Antibody Fv variants against a Micrococcales DUF7793 protein

The starting design is an antibody Fv modeled against a DUF7793 domain-containing protein from Micrococcales. All structures and effects on binding described here are computed predictions, not measurements.

Target sequence: MSEHRTPTSDARGEITGEKFRIWLRPDGVVEIAWAPHVPSGLEDARAVITAMSELTGGRAAPLLVHTTDAGPQDRAARMEFIRRQEVVAAVALVVGNPLSRMMATFFINVSRPDVPIRLFEDEVAAVAWLRGHLV

Starting design: VH: EVQLVESGGGLVQPGGSLKLSCAASGFTFSDYRMNWVRQAPGKGLEWVARILTKEAMYDTYYADSVKDRFTISRDDSKNTAYLQMNNLKTEDTAVYYCARDYEERVASLAYWGQGTLVTVSS VL: QTVVTQEPSLTVSPGGTVTLTCGSSTGAVTDGHQPNWVQQKPGQAPRGLIGSINTRFSGTPARFSGSLLGGKAALTLSGVQPEDEAEYYCLLLVATKFVFGGGTKLTVL

This is the structural model for those sequences.
Amino acid sequence: MSEHRTPTSDARGEITGEKFRIWLRPDGVVEIAWAPHVPSGLEDARAVITAMSELTGGRAAPLLVHTTDAGPQDRAARMEFIRRQEVVAAVALVVGNPLSRMMATFFINVSRPDVPIRLFEDEVAAVAWLRGHLV
Amino acid sequence: EVQLVESGGGLVQPGGSLKLSCAASGFTFSDYRMNWVRQAPGKGLEWVARILTKEAMYDTYYADSVKDRFTISRDDSKNTAYLQMNNLKTEDTAVYYCARDYEERVASLAYWGQGTLVTVSS
Amino acid sequence: QTVVTQEPSLTVSPGGTVTLTCGSSTGAVTDGHQPNWVQQKPGQAPRGLIGSINTRFSGTPARFSGSLLGGKAALTLSGVQPEDEAEYYCLLLVATKFVFGGGTKLTVL
């Protein structure tokens, strides 16, 4: 199954899946927006990884993730992003509420991931940090 | 001309500490990521530590063999990177190189210093 | 923990062609690993030759080329010269950490 994306005036190389939209920003950061309150699992994480590889031509890239209104993501899905260092160079989690901050902090502390992951309340700061991790 | 000059090597006993310096010239130091790499006598290269730029909040990364004992740092105003080595072990004996990272806008180690020898021996 | 594997030694005649390989214990080597090749001649500091699979750094002779081959990074030397006798290290990027291979000692007879 092949799918061609056509560049648009807004975001170049956008891919829309069932549960997410993902695109390569002009600054080289990959940004993902999950559908609100929809759970995601391993198969969804694999779909995102495939989409990232298509967007970047196989080059590793930093990933900006908005967690506000995000549905639950199981452990297998979270571990897939951490395991795929050849695709995911760094992850910035933009947290919009105390619960999502607590949950993300707990995951990072327990998982002790090799992929750089940081939490941000400020998207501008998140993007700046991600740009410093461009490969 | 890009130059990296390591200093601070020497003889130290196990459990001791040593601080290495890497003085950079011939380029805009603050634009580049920096690394320490070591080579034990007769052995291959082993990556030790990496420090990113100010944009990435000077994030640091370490090989498991030195984590919690070594600290990489930089002072952009002095064009210098550092490696603080604590609780040294005999297996830390090596020539220590600093290397400039991010050549051609890719993660890379193109330019290296001449190295400084650290000997950890009773 | 990722282990990067290289041939321990290879021999080539002057003017010949040789290919060094670089594999990863965790699977195929890809663009995301940003394969680098570093040369070290006896008694000298290392120097980078190639990054990002196939990008030659300034000063790297054109006889050095990089590629991906069968799930490994490859360094090909065409028209090998006596001064190419050296140790060659592969270097992979894994989650912002570098991992060196064990090195390949290239002998030019």

Numbering runs sequentially along each chain rather than by an antibody scheme. Binder residues are marked HC (heavy chain) or LC (light chain), and unmarked residues belong to the target.

The HC sits over the target's C-terminal helix. HC Arg33 hydrogen bonds to the backbone of Gly132 and Leu134, while HC Leu52, HC Ala56 and HC Met57 rest against His133, Gly132 and Trp129, respectively. HC Glu55 forms a salt bridge with Arg131, and HC Asp59 forms another with Arg118 on a nearby strand. From the LC, CDR-L1 meets Gly58, Arg59, Glu86 and Val135, and CDR-L3 reaches Gln85, Asp114, Pro116 and Val135.

For the LC Ala95Trp mutant, the predicted affinity holds about steady. The alanine in CDR-L3 touches Gln85 and Asp114, and the indole extends this to Ile82, Arg83, Arg84 and Val115. Elsewhere, contacts with Gly58 and Glu86 are lost and HC Tyr61 leaves Pro116, which may cancel the benefit. The starting design remains the parent sequence.

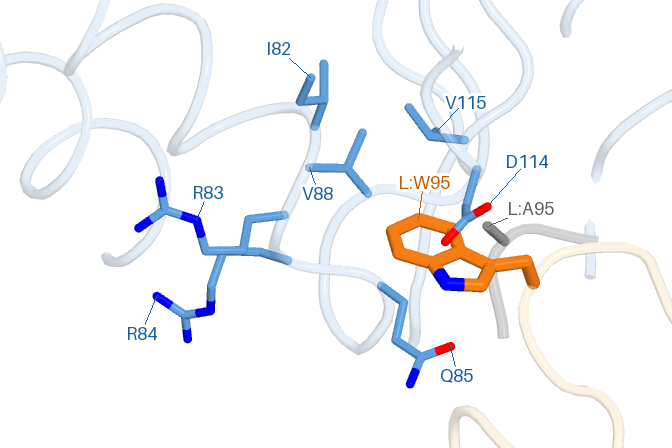
LC Ala95Trp near Ile82, Gln85 and Asp114, with the old side chain gray, the new one orange and target residues blue. The close-ups each come from a single predicted structure, whose polar contacts are dashed; the text follows the consensus of the predictions, so the two can differ.

Assuming the binder acquires HC Arg105Ser, the complex is expected to be less stable. This CDR-H3 arginine only grazes Arg59 and Val135, yet the serine mutant cannot be placed reliably on the target. Such light contacts do not explain the loss.

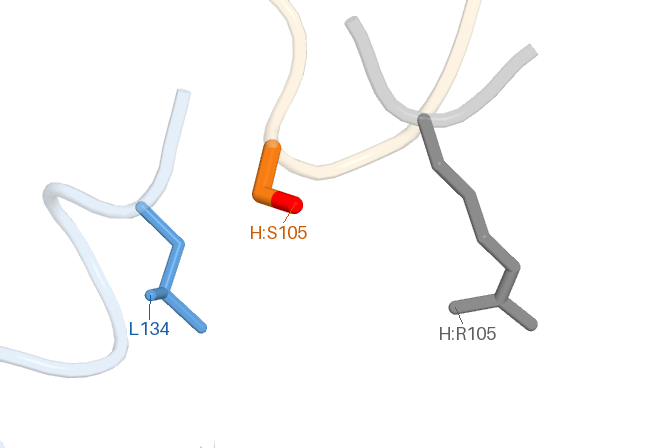
HC Arg105Ser, laid onto the earlier design's pose, beside Leu134.

Modeled next is LC Ala95Gly, and it appears to enhance binding. Glycine gives up the alanine's packing against Gln85 and Asp114 and only brushes Ala60, Gln85 and Glu86. The gains lie elsewhere: HC Lys67 pairs with Asp114, the HC Ala56 backbone hydrogen bonds to Trp129, and LC Thr96 meets Ala89, although HC Glu55 loses its salt bridge. Since tryptophan is tolerated here, backbone freedom is a likelier cause than relief of crowding. This mutant becomes the parent sequence.

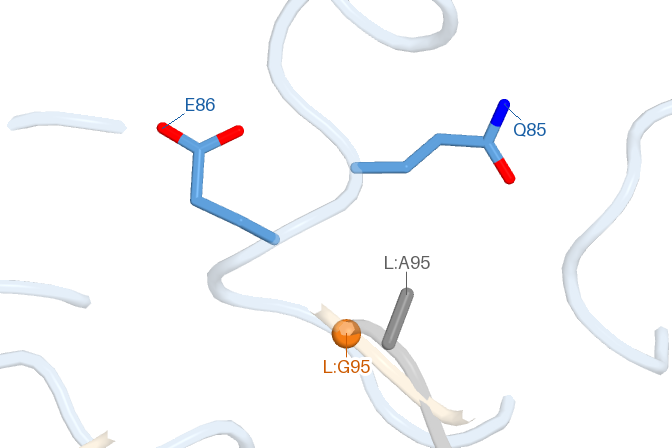
LC Ala95Gly beside Gln85 and Glu86, with the old binder laid onto the new pose.

For the HC Arg105Trp mutant, the predicted affinity declines sharply. Arginine makes only glancing contact with Val135 in the parent sequence, and with tryptophan no dependable binding mode emerges. Both a small and a bulky replacement fare poorly, so arginine's charge or flexible reach may matter.

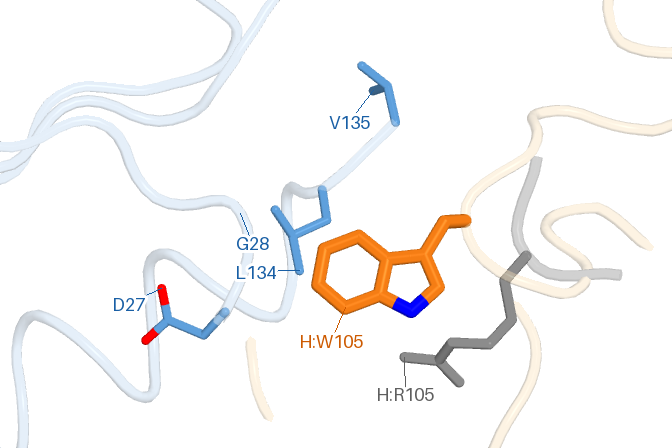
HC Arg105Trp with Asp27, Gly28, Leu134 and Val135.

If the binder acquires HC Tyr102Phe and LC Leu93Phe, the complex is predicted to be less stable. HC Tyr102 in CDR-H3 hydrogen bonds to the Leu134 backbone, and LC Leu93 in CDR-L3 lies against Val135. The mutant's placement is uncertain. Either the missing hydroxyl or the larger ring near Val135 could be responsible.

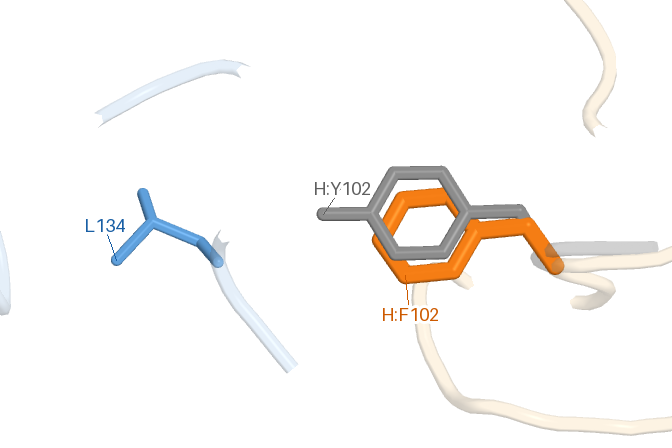
HC Tyr102Phe beside Leu134.

What is modeled in this case is LC Asp31Gly with LC Gln34Asn, and the pair appears to enhance binding. In CDR-L1, a faint aspartate contact with Gly57 gives way to faint glycine contacts with Gly58 through Ala60, while the shortened amide leaves Arg59 and skims Val135. The whole Fv shifts, bringing HC Arg105 against Arg131 and letting HC Glu55 hydrogen bond to the Gly132 backbone. The HC Lys67 salt bridge and the HC Tyr102 hydrogen bond are among the losses. The benefit may come from this reseating, but neither substitution can be credited alone. Both enter the parent sequence.

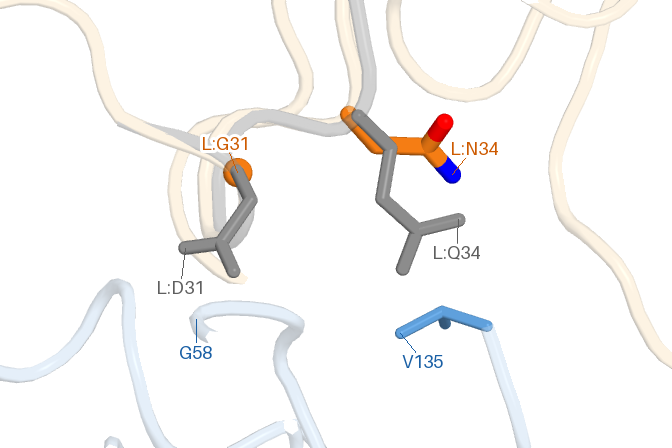
LC Asp31Gly and LC Gln34Asn with Gly58 and Val135, the old binder laid onto the new pose.

For the LC Leu93Arg mutant, the computed affinity improves greatly. Leucine offers nonpolar contact with Val135, whereas arginine hydrogen bonds to the backbone of Glu86 and Val88. Carbonyls near a helix end often lack partners, so a long side chain tipped with donors plausibly suits this spot. HC Glu55 also recovers its salt bridge with Arg131 as it leaves Gly132. The substitution is carried into the parent sequence.

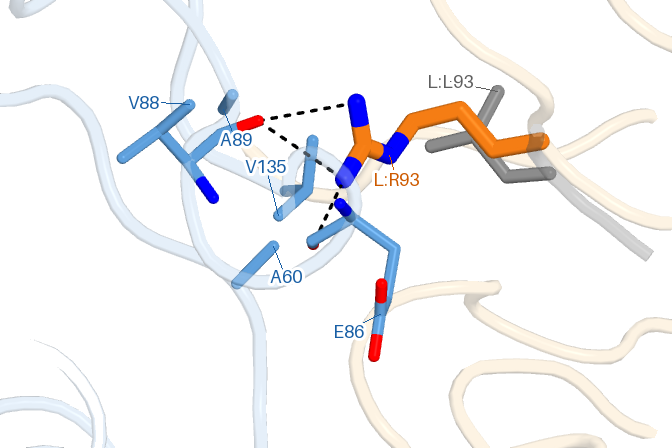
LC Leu93Arg among Ala60, Glu86, Val88, Ala89 and Val135.

Assuming the binder takes on HC Ala56Asn and HC Ala107Met, the complex is expected to be far less stable. In CDR-H2, asparagine trades the alanine's fit against Gly132 for hydrogen bonds to the backbone of Ala128 and Trp129. In CDR-H3, methionine loses the alanine's contact with Val135 and hardly reaches Leu134. HC Arg33 also loses its bond to Leu134, suggesting that one or both larger side chains disturb the seating on the helix.

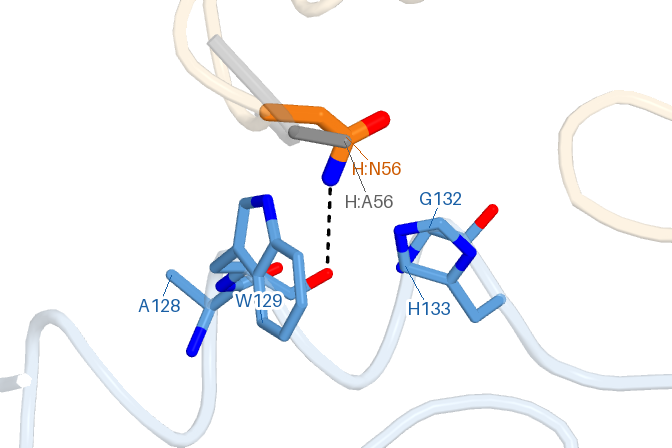
HC Ala56Asn beside Ala128, Trp129, Gly132 and His133.

Modeled here are HC Asp59Tyr and HC Val106Trp, which together appear to impair binding severely. Tyrosine removes the carboxylate that pairs with Arg118 and hydrogen bonds to Trp129. Tryptophan adds bulk in CDR-H3, where valine lightly touches Leu134 and Val135. The lost salt bridge is a plausible cause, but the mutant has no trustworthy pose and the effects cannot be separated.

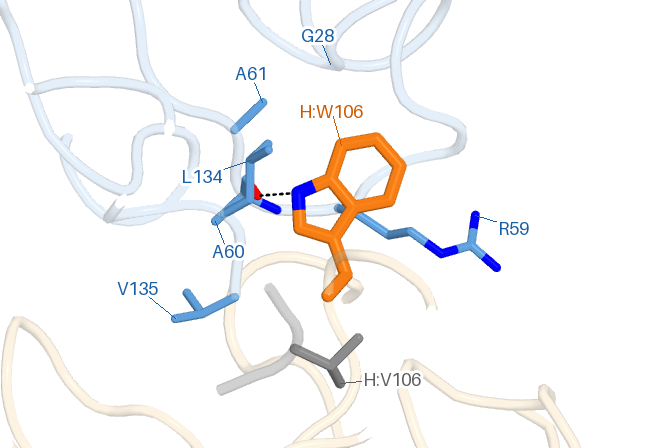
HC Val106Trp with Gly28, Arg59 through Ala61, Leu134 and Val135.

For the mutant combining HC Arg105Tyr and LC Thr96Met, the predicted affinity falls steeply. Arginine lies along Arg131 and Leu134 despite the nearby like charge, while tyrosine only grazes Val135. In CDR-L3, methionine keeps the threonine's Pro116 contact but exchanges Val115 for His133. HC Met57 also comes away from Arg118 and Phe120. The result agrees with the other replacements of HC Arg105, though the LC substitution may contribute.

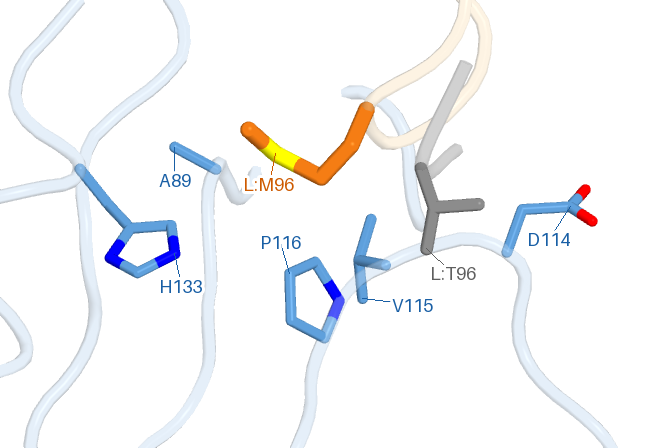
LC Thr96Met with Ala89, Asp114 through Pro116, and His133.

Should the binder acquire HC Arg33Asp, the complex is predicted to be much less stable. The CDR-H1 arginine donates hydrogen bonds to the backbone of Gly132 and Leu134, where the helix ends. Aspartate is shorter, cannot donate these bonds and would probably be repelled by the carbonyls, which may be why the mutant finds no convincing position.

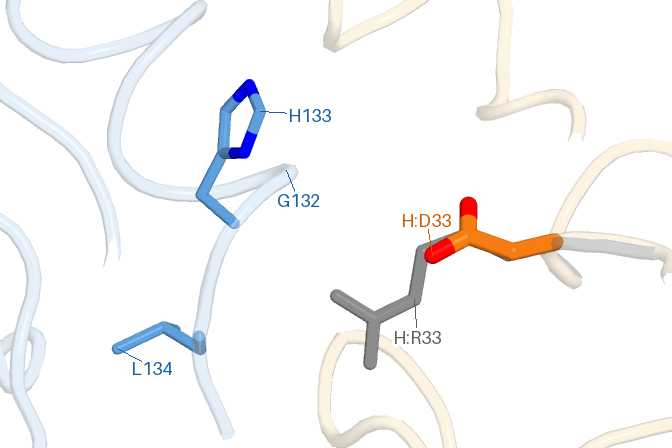
HC Arg33Asp, laid onto the earlier design's pose, beside Gly132, His133 and Leu134.

The substitution modeled next is HC Ala56Ser, and it appears to impair binding. Where alanine rests on Gly132, serine contacts Trp129 and hydrogen bonds to the backbone of Trp129 and Gly132. Across the interface, LC Thr30 loses its hydrogen bond to Glu86. The new bonds may not repay the cost of stripping water from a hydroxyl in a space that suits a methyl group.

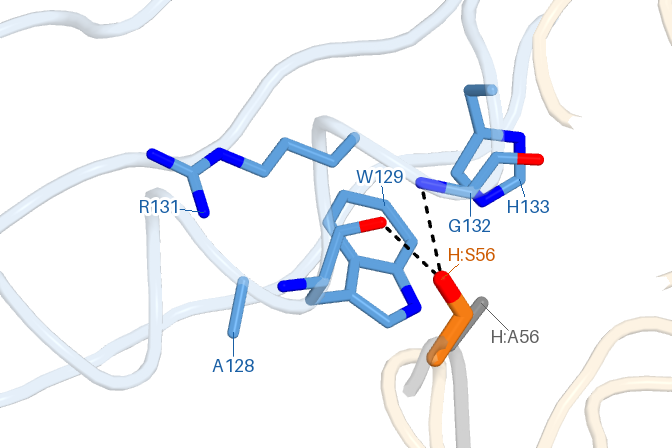
HC Ala56Ser beside Ala128, Trp129 and Arg131 through His133.

For the LC Arg93Ile mutant, the computed affinity drops a long way. Isoleucine cannot hydrogen bond to the backbone of Glu86 and Val88, and it scarcely meets Val135. HC Arg105 and HC Ala107 lose their packing as well. This supports the inference that the position needs reach and donors more than hydrophobic surface.

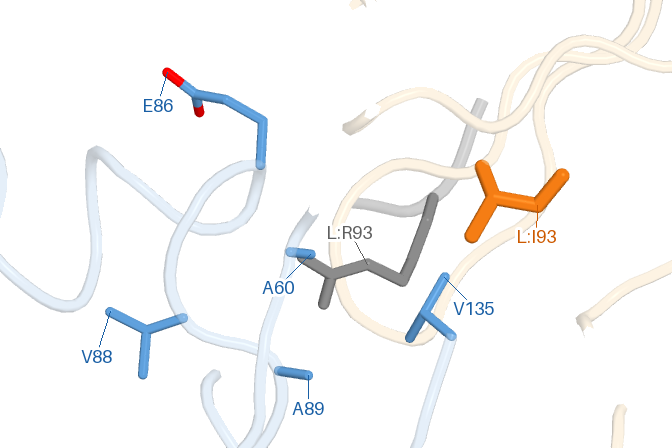
LC Arg93Ile among Ala60, Glu86, Val88, Ala89 and Val135.

Assuming the binder acquires HC Ala56Ile and LC His33Lys, the complex is expected to be far less stable. In the parent sequence, the alanine sits against Gly132 and the CDR-L1 histidine against Glu86. Lysine could in principle pair with that glutamate, but the mutant's pose is too uncertain to tell. A branched isoleucine may crowd the helix, although its effect is not isolated.

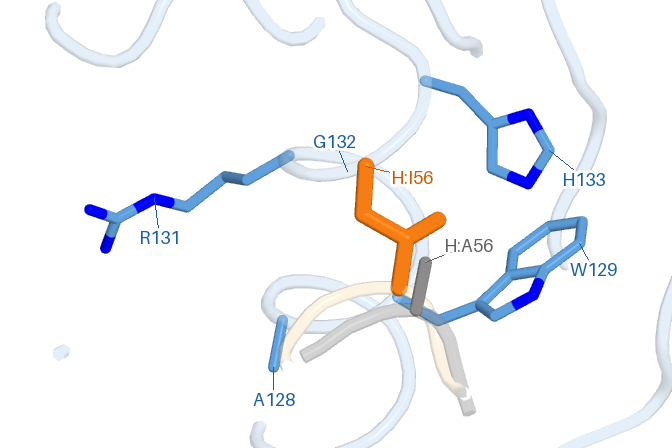
HC Ala56Ile, laid onto the earlier design's pose, near Trp129, Gly132 and His133.

What is modeled in this case is HC Ala56Glu, and it appears to weaken binding greatly. A long, charged side chain replaces the methyl group facing Gly132, and no reliable complex results. Glycine leaves the helix backbone open to close approach, so glutamate likely pays for both its size and its buried charge.

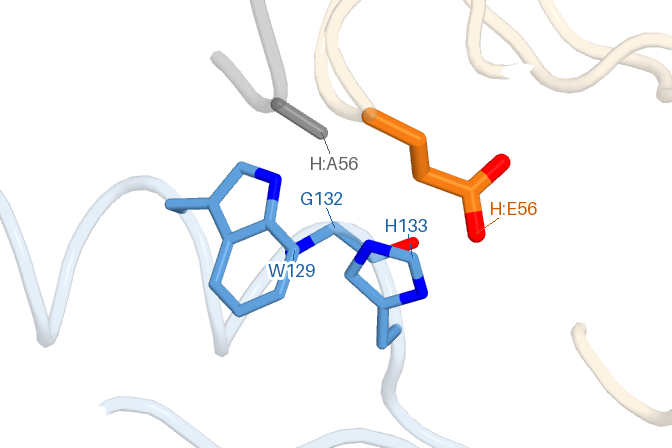
HC Ala56Glu beside Trp129, Gly132 and His133.

The best design overall carries LC Asp31Gly, LC Gln34Asn, LC Leu93Arg and LC Ala95Gly, with the HC unchanged. It is predicted to bind far better than the starting design, and its interface is modeled with confidence.

Final sequence: VH: EVQLVESGGGLVQPGGSLKLSCAASGFTFSDYRMNWVRQAPGKGLEWVARILTKEAMYDTYYADSVKDRFTISRDDSKNTAYLQMNNLKTEDTAVYYCARDYEERVASLAYWGQGTLVTVSS VL: QTVVTQEPSLTVSPGGTVTLTCGSSTGAVTGGHNPNWVQQKPGQAPRGLIGSINTRFSGTPARFSGSLLGGKAALTLSGVQPEDEAEYYCLLRVGTKFVFGGGTKLTVL

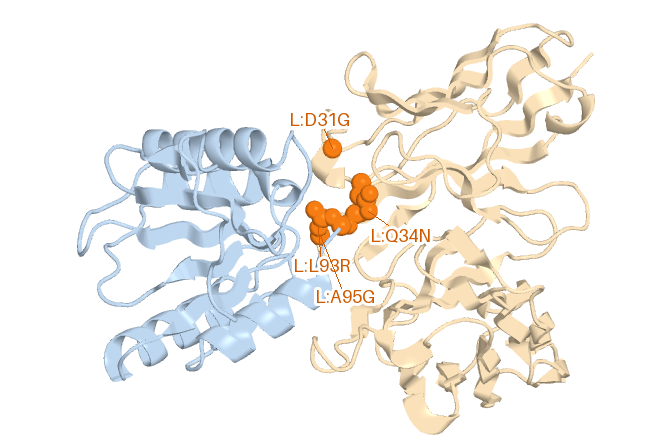
The whole final complex, with the target pale blue, the binder pale orange and side chains that differ from the start as orange spheres.

The predictions favor a binder that offers arginine to this target's exposed backbone: HC Arg33 at Gly132 and Leu134, and LC Arg93 at Glu86 and Val88. They also prefer a small nonpolar residue, HC Ala56, opposite Gly132, and arginine at HC position 105, for reasons the contacts leave unclear. In the best model, acidic HC Glu55 and HC Asp59 pair with Arg131 and Arg118, HC Met57 and HC Tyr61 cover Phe120, Trp129, Pro116 and His133, and CDR-L2 engages Arg59. Glycine is favored at LC position 95, as is the combination of LC Gly31 and LC Asn34, perhaps because these let the loops settle.

The predictions argue against larger or polar side chains at HC position 56, an acid at HC position 33, hydrophobic residues at LC position 93, and serine or aromatics at HC position 105. Added bulk or extra hydrogen bonds are not enough on their own to improve predicted binding.